# Redesigning an antibody against a tetratricopeptide repeat protein

Our target is a tetratricopeptide repeat protein from Streptomyces.

Target sequence: METLRGAHDQLLARKDLRMAARVRVAIGAAHDHLGETDEAVRALREGAAALRDEEATHYEAQALVALADIQERAQGDPQEVRAHLERALEIYEAGGSPRAGELRERLTGGDDVTG

Starting antibody Fv, with heavy and light chains each numbered sequentially: VH: QVQLQQSGAELVKPGASVKLSCKASGYTFTTYSIYWVKQRPGQGLEWIGEIYPKIDSTNFNEKFKSKATLTVDKSSSTAYMQLSSLTSEDSAVYYCTRPGRKGYWGQGTLVTVSA VL: DIQMTQSPASLSVSVGETVTITCRASENVNKYLAWYQQKQGKSPQLLVYAASTLADGVPSRFSGSGSGTQYSLKINSLQSEDFGSYYCQHTLKRPYTFGGGTKLEIK

Predicted starting complex, target first:
Amino acid sequence: METLRGAHDQLLARKDLRMAARVRVAIGAAHDHLGETDEAVRALREGAAALRDEEATHYEAQALVALADIQERAQGDPQEVRAHLERALEIYEAGGSPRAGELRERLTGGDDVTG
Amino acid sequence: QVQLQQSGAELVKPGASVKLSCKASGYTFTTYSIYWVKQRPGQGLEWIGEIYPKIDSTNFNEKFKSKATLTVDKSSSTAYMQLSSLTSEDSAVYYCTRPGRKGYWGQGTLVTVSA
Amino acid sequence: DIQMTQSPASLSVSVGETVTITCRASENVNKYLAWYQQKQGKSPQLLVYAASTLADGVPSRFSGSGSGTQYSLKINSLQSEDFGSYYCQHTLKRPYTFGGGTKLEIK
Repeated sequence: METLRGAHDQLLARKDLRMAARVRVAIGAAHDHLGETDEAVRALREGAAALRDEEATHYEAQALVALADIQERAQGDPQEVRAHLERALEIYEAGGSPRAGELRERLTGGDDVTG
Repeated sequence: QVQLQQSGAELVKPGASVKLSCKASGYTFTTYSIYWVKQRPGQGLEWIGEIYPKIDSTNFNEKFKSKATLTVDKSSSTAYMQLSSLTSEDSAVYYCTRPGRKGYWGQGTLVTVSA
Repeated sequence: DIQMTQSPASLSVSVGETVTITCRASENVNKYLAWYQQKQGKSPQLLVYAASTLADGVPSRFSGSGSGTQYSLKINSLQSEDFGSYYCQHTLKRPYTFGGGTKLEIK
């Protein structure tokens, strides 16, 4: 954790904002691994927003899916989960990504048991 | 049709160990955590811990950290909980559960510790 | 660890009455709060998650509310199948502790 936070601070100081945002997402993943759900959600929200600001939409979509996954496992706000997946779907459809199909099924209550 | 099928009742002696199983079906096993929950007769629910097969991570209630060991067999989609150094306080029904917005539960395994 | 204090511990009520069960967290759980129903001899079943979202198939006479440290489960017009035990659980951070439970009995 401390290594990631140090890297994030150095990237911000150098104004490498795209990479700093990607490290912020990694900080969120580390919090989830440690069972720190609220911190994971905060870091992923901030990372996704920063990636949007940098127009790094492919990385934004990946961060939003990760955020939705964590929130679903923690039985979080389903409206927020849906909003994240809808934004990620918009990005994947615009880019022609095959991942769009999976998100469509997930948003319509498709299989893998729970949507 | 998600199902969590738990192993049968156990009658064991104090000081022994027991390994309980929870076979998952109807979903992609690695995409969700499995939680374990203890319920002594006539008592409430206690969260023991979880295992998340995707990244091989575990988290425990500190009360159970030296009592329980959680493992998975990904090839059989089965989660296991081993309980060690059994005492009468360990006599309970033990549940496995898959978190999420539908909250699937196994049927429970009764463990009776008797001299 | 976050402690969940649930009240009352038990209630004796009649069919048709309205019941409110409360759950207090020792710190803000930010609506990461679920409610479970357990009927005698059965596994728990999810009623409510994210403080106020009904799980699939749960009747609309159940409702959850609250924020911060204070949460409630309300059962309007109690039915005979609603008797049993009710538990809250937070899912903010590990460990995901349960409340002590509320036993709902027929008067």

Every structure and outcome we discuss is a computed prediction, and none comes from an experiment.

## Trial 1

We begin with heavy G100→N + light N30→K. The glycine's backbone hydrogen-bonds to target Q75, while the asparagine only grazes target D38.

Predicted affinity is about the same, so the starting design remains our baseline, the best design so far. Heavy N100 keeps the backbone bond. Light K30 forms a salt bridge with target D38 but sits near target R42, where repulsion may offset the gain.

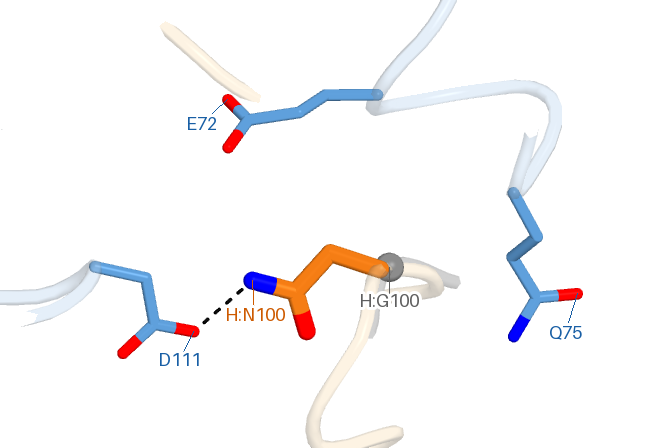
Heavy G100→N near target E72, Q75 and D111, with the old side chain gray, the new one orange and target residues blue. Only one of the repeated predictions is pictured each time, with dashes for its possible hydrogen bonds; the description keeps to bonds found in a majority of the models.

## Trial 2

Next comes light T91→A, in CDR-L3. This threonine rests against target A74 and hydrogen-bonds to its backbone.

The score hardly moves, and we keep the baseline. Alanine still touches target A74, and new backbone bonds from light A91 and L92 to target T37 may compensate for the missing hydroxyl.

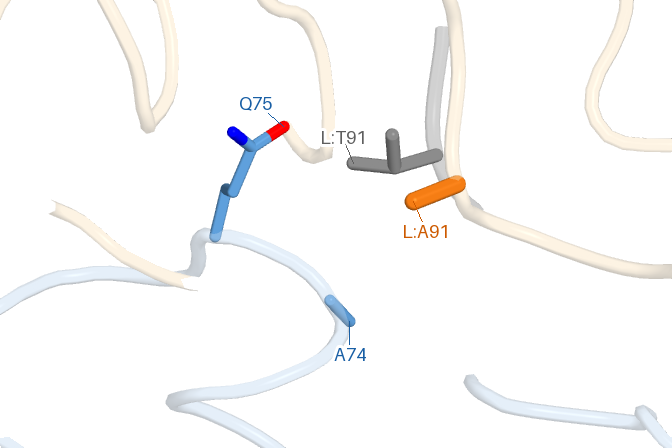
Light T91→A beside target A74 and Q75.

## Trial 3

Now consider heavy Y52→R, in CDR-H2, where the tyrosine just brushes target R73.

This change is predicted to strengthen binding, and it enters the baseline. Arginine forms a salt bridge with target D32 and hydrogen-bonds to its backbone. Pairing with that acid apparently outweighs the cost of a positive charge near target R73.

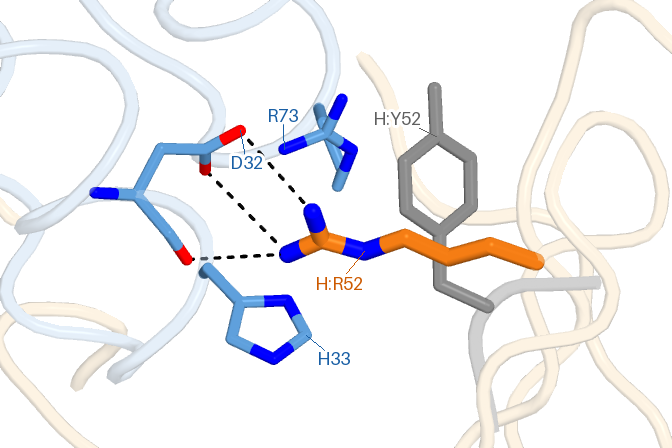
Heavy Y52→R with target D32, H33 and R73.

## Trial 4

Here we try heavy R101→K + light A50→T. The arginine holds target E72 through a salt bridge and a backbone bond, and touches target V113. The alanine lies against target G76 and bonds backbone to backbone with target Q75.

Predicted binding is essentially unchanged, and the baseline stands. Lysine shifts to target P78 and D112, while threonine keeps only the contact with target G76. Fresh packing from CDR-H1 may make up for the lost bonds.

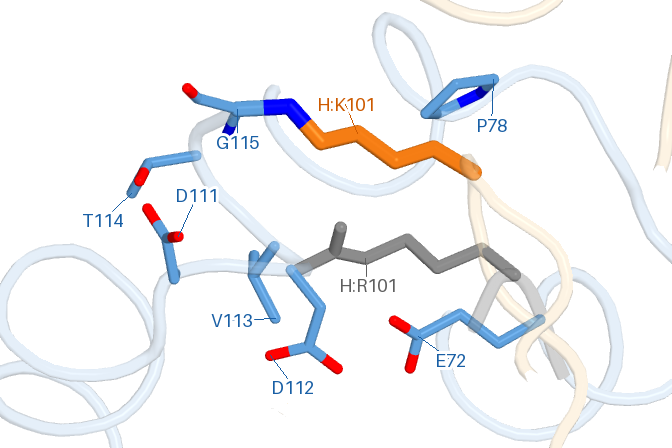
Heavy R101→K among target E72, P78, D112 and V113.

## Trial 5

Back in CDR-L3, light Y96→W replaces a tyrosine that makes only glancing contact with target G35 and T37.

Predicted affinity is higher, so we carry the tryptophan forward. It settles against target A74. The larger ring probably covers this small nonpolar residue better, even though some heavy-chain hydrogen bonds disappear.

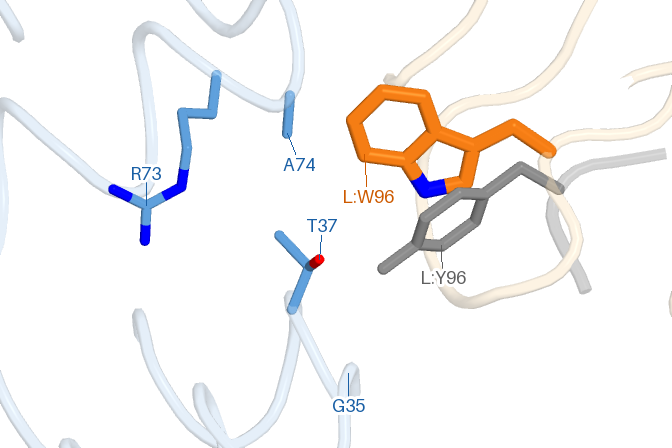
Light Y96→W with target G35, T37, R73 and A74.

## Trial 6

Take heavy R52→M + light T53→N. The arginine pairs with target D32 and leans on target R73, and the threonine touches target P78.

Together they are predicted to destabilize the complex severely, and we discard both. Methionine has no salt bridge and scarcely reaches target R73, whereas asparagine still meets target P78. Losing the charge is the likelier cause, although light R94 now pairs with target D32 and neither change is tested alone.

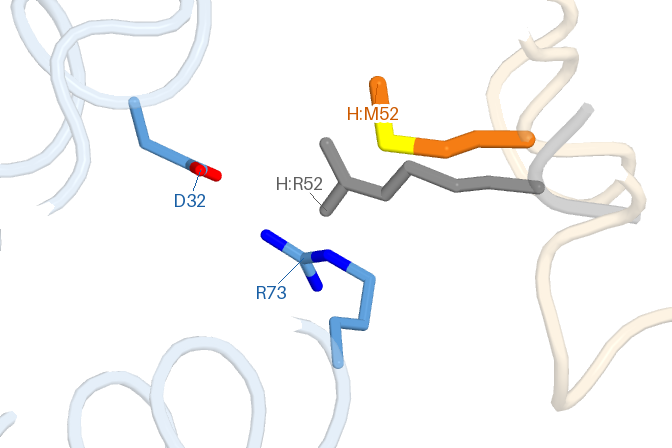
Heavy R52→M beside target D32 and R73.

## Trial 7

Light D56→E lengthens an acidic side chain in CDR-L2 that has no lasting contact with the target.

The result is level by the score, leaving the baseline in place. Glutamate finds no stable partner either, which probably explains why the extra length matters so little.

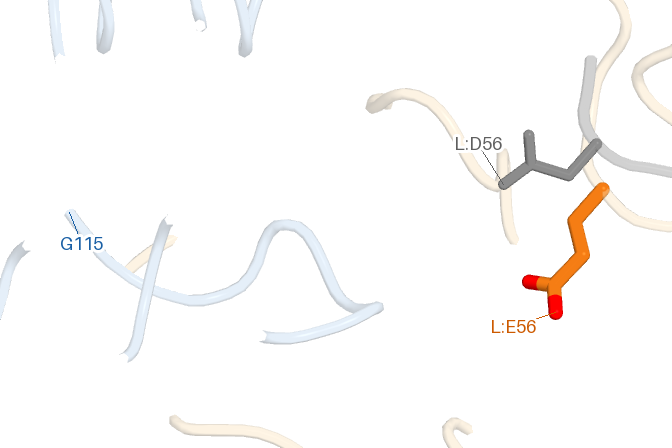
Light D56→E with target G115.

## Trial 8

Now we have light T91→I + light R94→K. The threonine packs against target A74 and bonds to its backbone. The arginine lies on target G35, their backbones hydrogen-bonded.

This pair is predicted to impair binding greatly, and we drop it. The variant cannot be placed reliably on the target, so we have no new contacts to read. Isoleucine may crowd a site that tolerates the smaller alanine, but the lysine could contribute too.

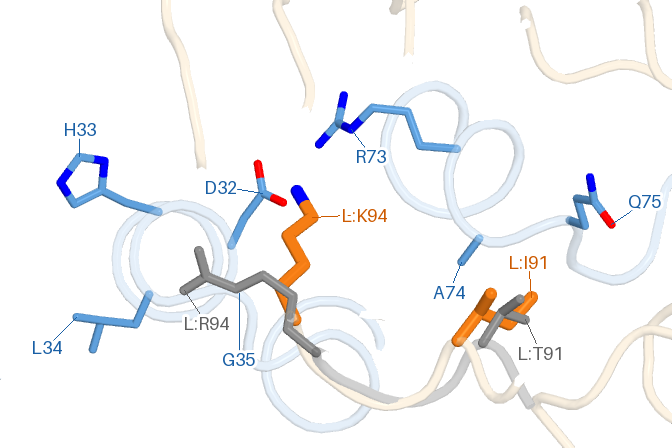
Light T91→I + light R94→K near target G35, R73, A74 and Q75.

## Trial 9

What about light Y32→G? This CDR-L1 tyrosine lies across target T37, A74 and G76.

Predicted affinity is far lower, so the tyrosine stays. No dependable bound arrangement emerges with glycine. The ring likely supplies a broad surface for these small target residues, and glycine may also loosen the antibody loop.

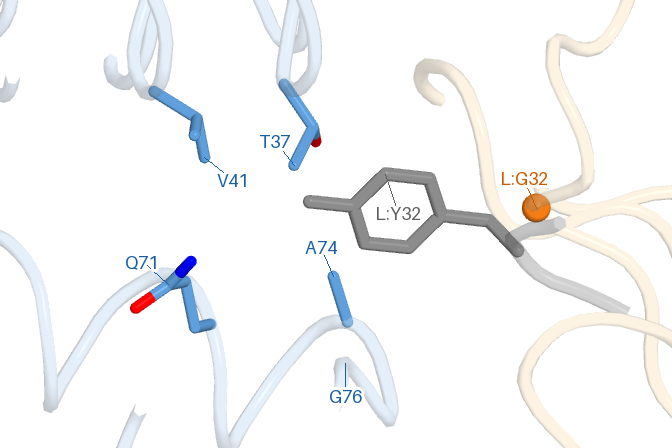
Light Y32→G with target T37, A74 and G76.

## Trial 10

We turn to heavy R52→K + heavy G100→Q. The arginine makes its salt bridge with target D32, and the glycine skims target Q75 and D111.

Neither gain nor loss is evident in predicted binding, and the baseline holds. Lysine preserves the salt bridge, while glutamine packs against target E72 and R73. Set beside tyrosine and methionine, this suggests that positive charge is what counts at heavy position 52.

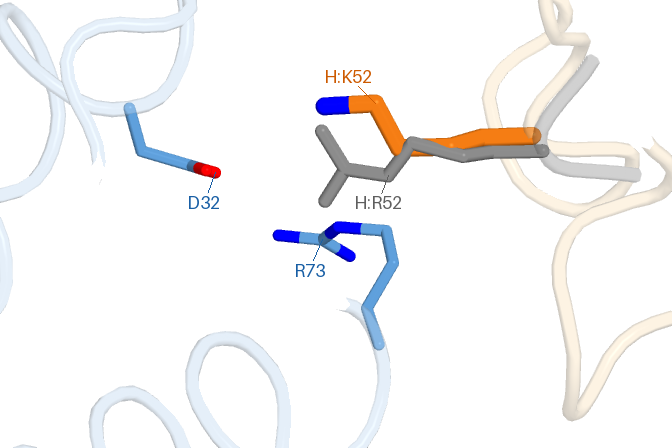
Heavy R52→K beside target D32 and R73.

## Trial 11

At the base of CDR-H3, heavy R98→T replaces an arginine that forms a salt bridge with target D111.

The variant scores about the same and is not adopted. Threonine makes no persistent target contact. Perhaps a salt bridge to the target's potentially mobile tail is worth little.

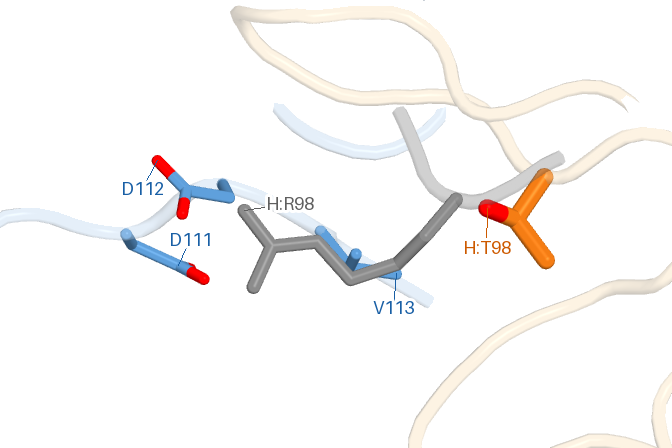
Heavy R98→T near target D111, D112 and V113.

## Trial 12

Two neighbors change together in light K93→R + light R94→S. The lysine only brushes target G35 and T37. The arginine rests on target G35 and shares a backbone bond with it.

The pair is predicted to improve binding and joins the baseline. Light R93 forms a salt bridge with target D38, and serine keeps the contacts with target G35, which evidently need no long side chain. Heavy Y32 also engages the target's tail. The new charge pair is a plausible reason, but we cannot divide the credit.

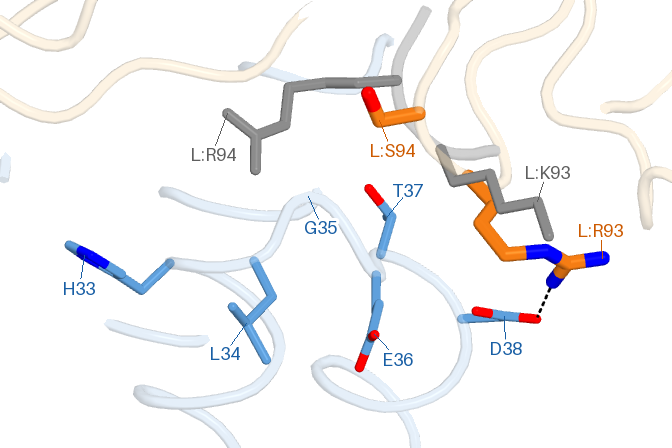
Light K93→R + light R94→S along target H33 to D38.

## Trial 13

Our next change is heavy K102→Y. The lysine touches target D112 and makes a backbone hydrogen bond to it.

Predicted affinity stays roughly where it is, as does the baseline. Tyrosine lies against target D111 and D112, but the backbone bond goes and heavy Y32 loses contacts with the tail. One set of contacts seems to replace another.

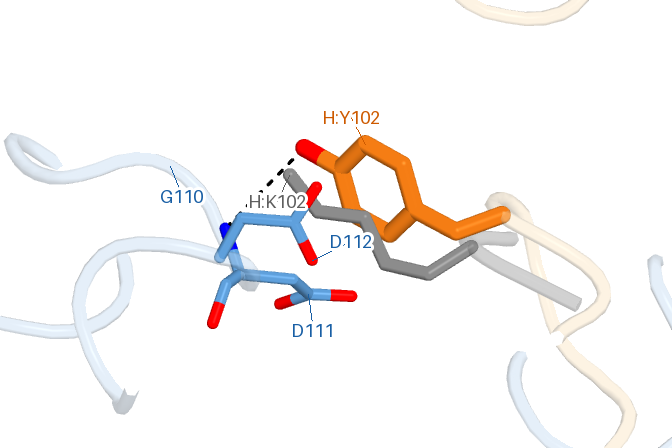
Heavy K102→Y with target G110, D111 and D112.

## Trial 14

In the same loop, heavy P99→Q replaces a proline in faint contact with target R73 and D112.

By the score this is about a tie, so the baseline is unchanged. Glutamine packs against target R73, while heavy R101 loses its bonds to target D112. Those effects may cancel.

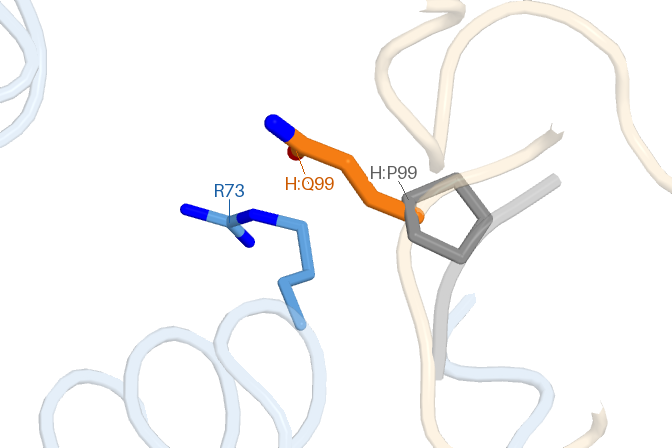
Heavy P99→Q beside target R73.

## Trial 15

Over in CDR-H2, we try heavy S57→R. The serine hardly reaches target H33.

Little difference in binding is predicted, and we retain the baseline. Arginine now rests on target H33, a gain possibly offset as heavy Y32 and R52 give up contacts elsewhere.

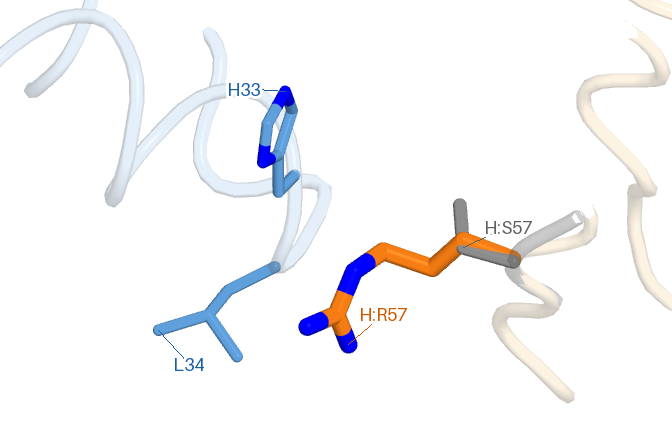
Heavy S57→R near target H33 and L34.

## Trial 16

Now we see heavy S57→R + heavy P99→Q together. In the baseline, the serine grazes target H33, and the proline grazes target R73 and D112.

The combination is predicted to stabilize the complex, and both changes go forward. Arginine hydrogen-bonds to the backbone of target H33, and glutamine packs against target R73. Heavy G100 also gains a backbone-to-backbone bond with target R73. Neither change alone produces these bonds, so together they may seat the loops a little differently.

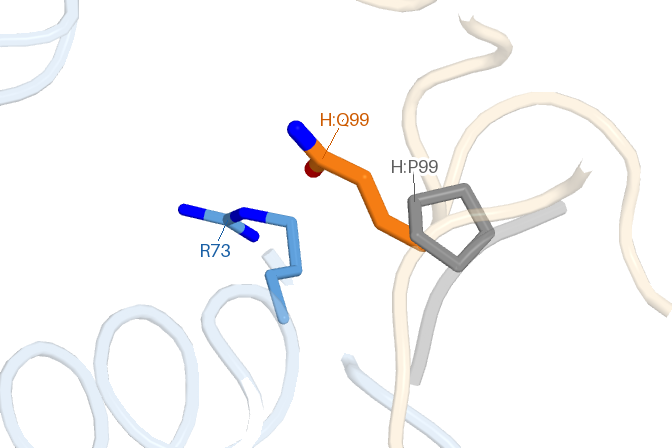
Heavy P99→Q with target R73.

## Trial 17

Consider heavy K102→R + light Y32→E. The lysine now touches target D111, and the tyrosine covers target A74 and G76.

This variant is far inferior by the score, and we set it aside. Its position on the target is too uncertain to assign contacts. Given the glycine result, we suspect the loss of the light-chain ring, since glutamate poorly matches a nonpolar patch. Still, the heavy-chain change may play a part.

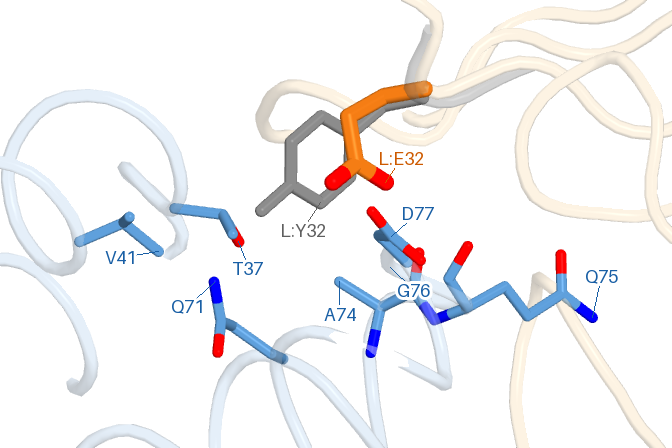
Light Y32→E laid onto the baseline's pose, near target T37, A74, G76 and D77.

## Trial 18

Light Y32→A puts a methyl group in place of the side chain covering target A74 and G76.

The change is predicted to weaken binding, so we keep tyrosine. Alanine has no consistent target contact, and light A50 loses its hold on target Q75 and G76. The ring therefore seems to support neighboring contacts as well as making its own.

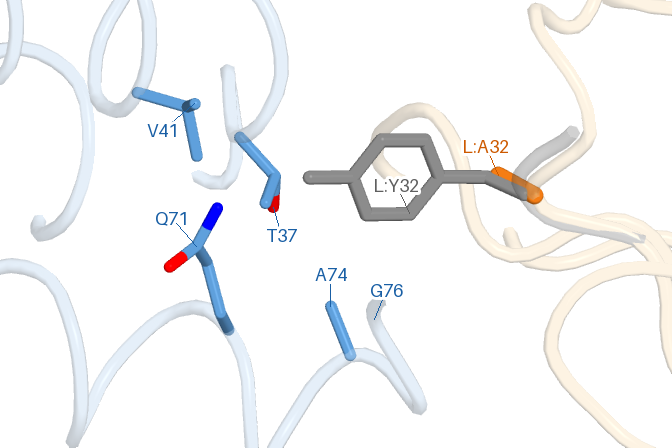
Light Y32→A with target T37, A74 and G76.

## The final design and what this target wants

The best design comes from trial 16 and is far superior to the start by the score, with a confidently predicted interface. It carries heavy Y52→R + S57→R + P99→Q and light K93→R + R94→S + Y96→W.

Final sequence: VH: QVQLQQSGAELVKPGASVKLSCKASGYTFTTYSIYWVKQRPGQGLEWIGEIRPKIDRTNFNEKFKSKATLTVDKSSSTAYMQLSSLTSEDSAVYYCTRQGRKGYWGQGTLVTVSA VL: DIQMTQSPASLSVSVGETVTITCRASENVNKYLAWYQQKQGKSPQLLVYAASTLADGVPSRFSGSGSGTQYSLKINSLQSEDFGSYYCQHTLRSPWTFGGGTKLEIK

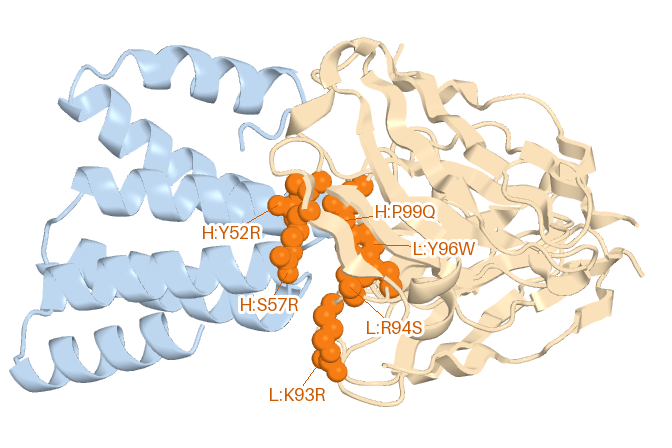
The whole final complex, with the target pale blue, the binder pale orange and side chains that differ from the start as orange spheres.

So what should we take away? The predictions favor aromatic cover around target A74 and G76, supplied by light Y32 and W96. Nearby, light Y36 and the backbone of light A50 hydrogen-bond to target Q75, while light Y49 and T53 rest on target P78. Light position 91 appears to suit a small residue, threonine or alanine.

Around that center, they favor positive charges facing the target's acids: arginine or lysine at heavy 52 for target D32, and light R93 for target D38, accompanied by light S94 against target G35. Heavy R57 and Q99, long polar side chains reaching target H33 and R73, help only as a pair. Changes facing the target's tail make little predicted difference.

Above all, the predictions argue against removing the ring at light 32. More tentatively, because the evidence comes from paired changes, they also discourage a neutral residue at heavy 52 and extra bulk at light 91.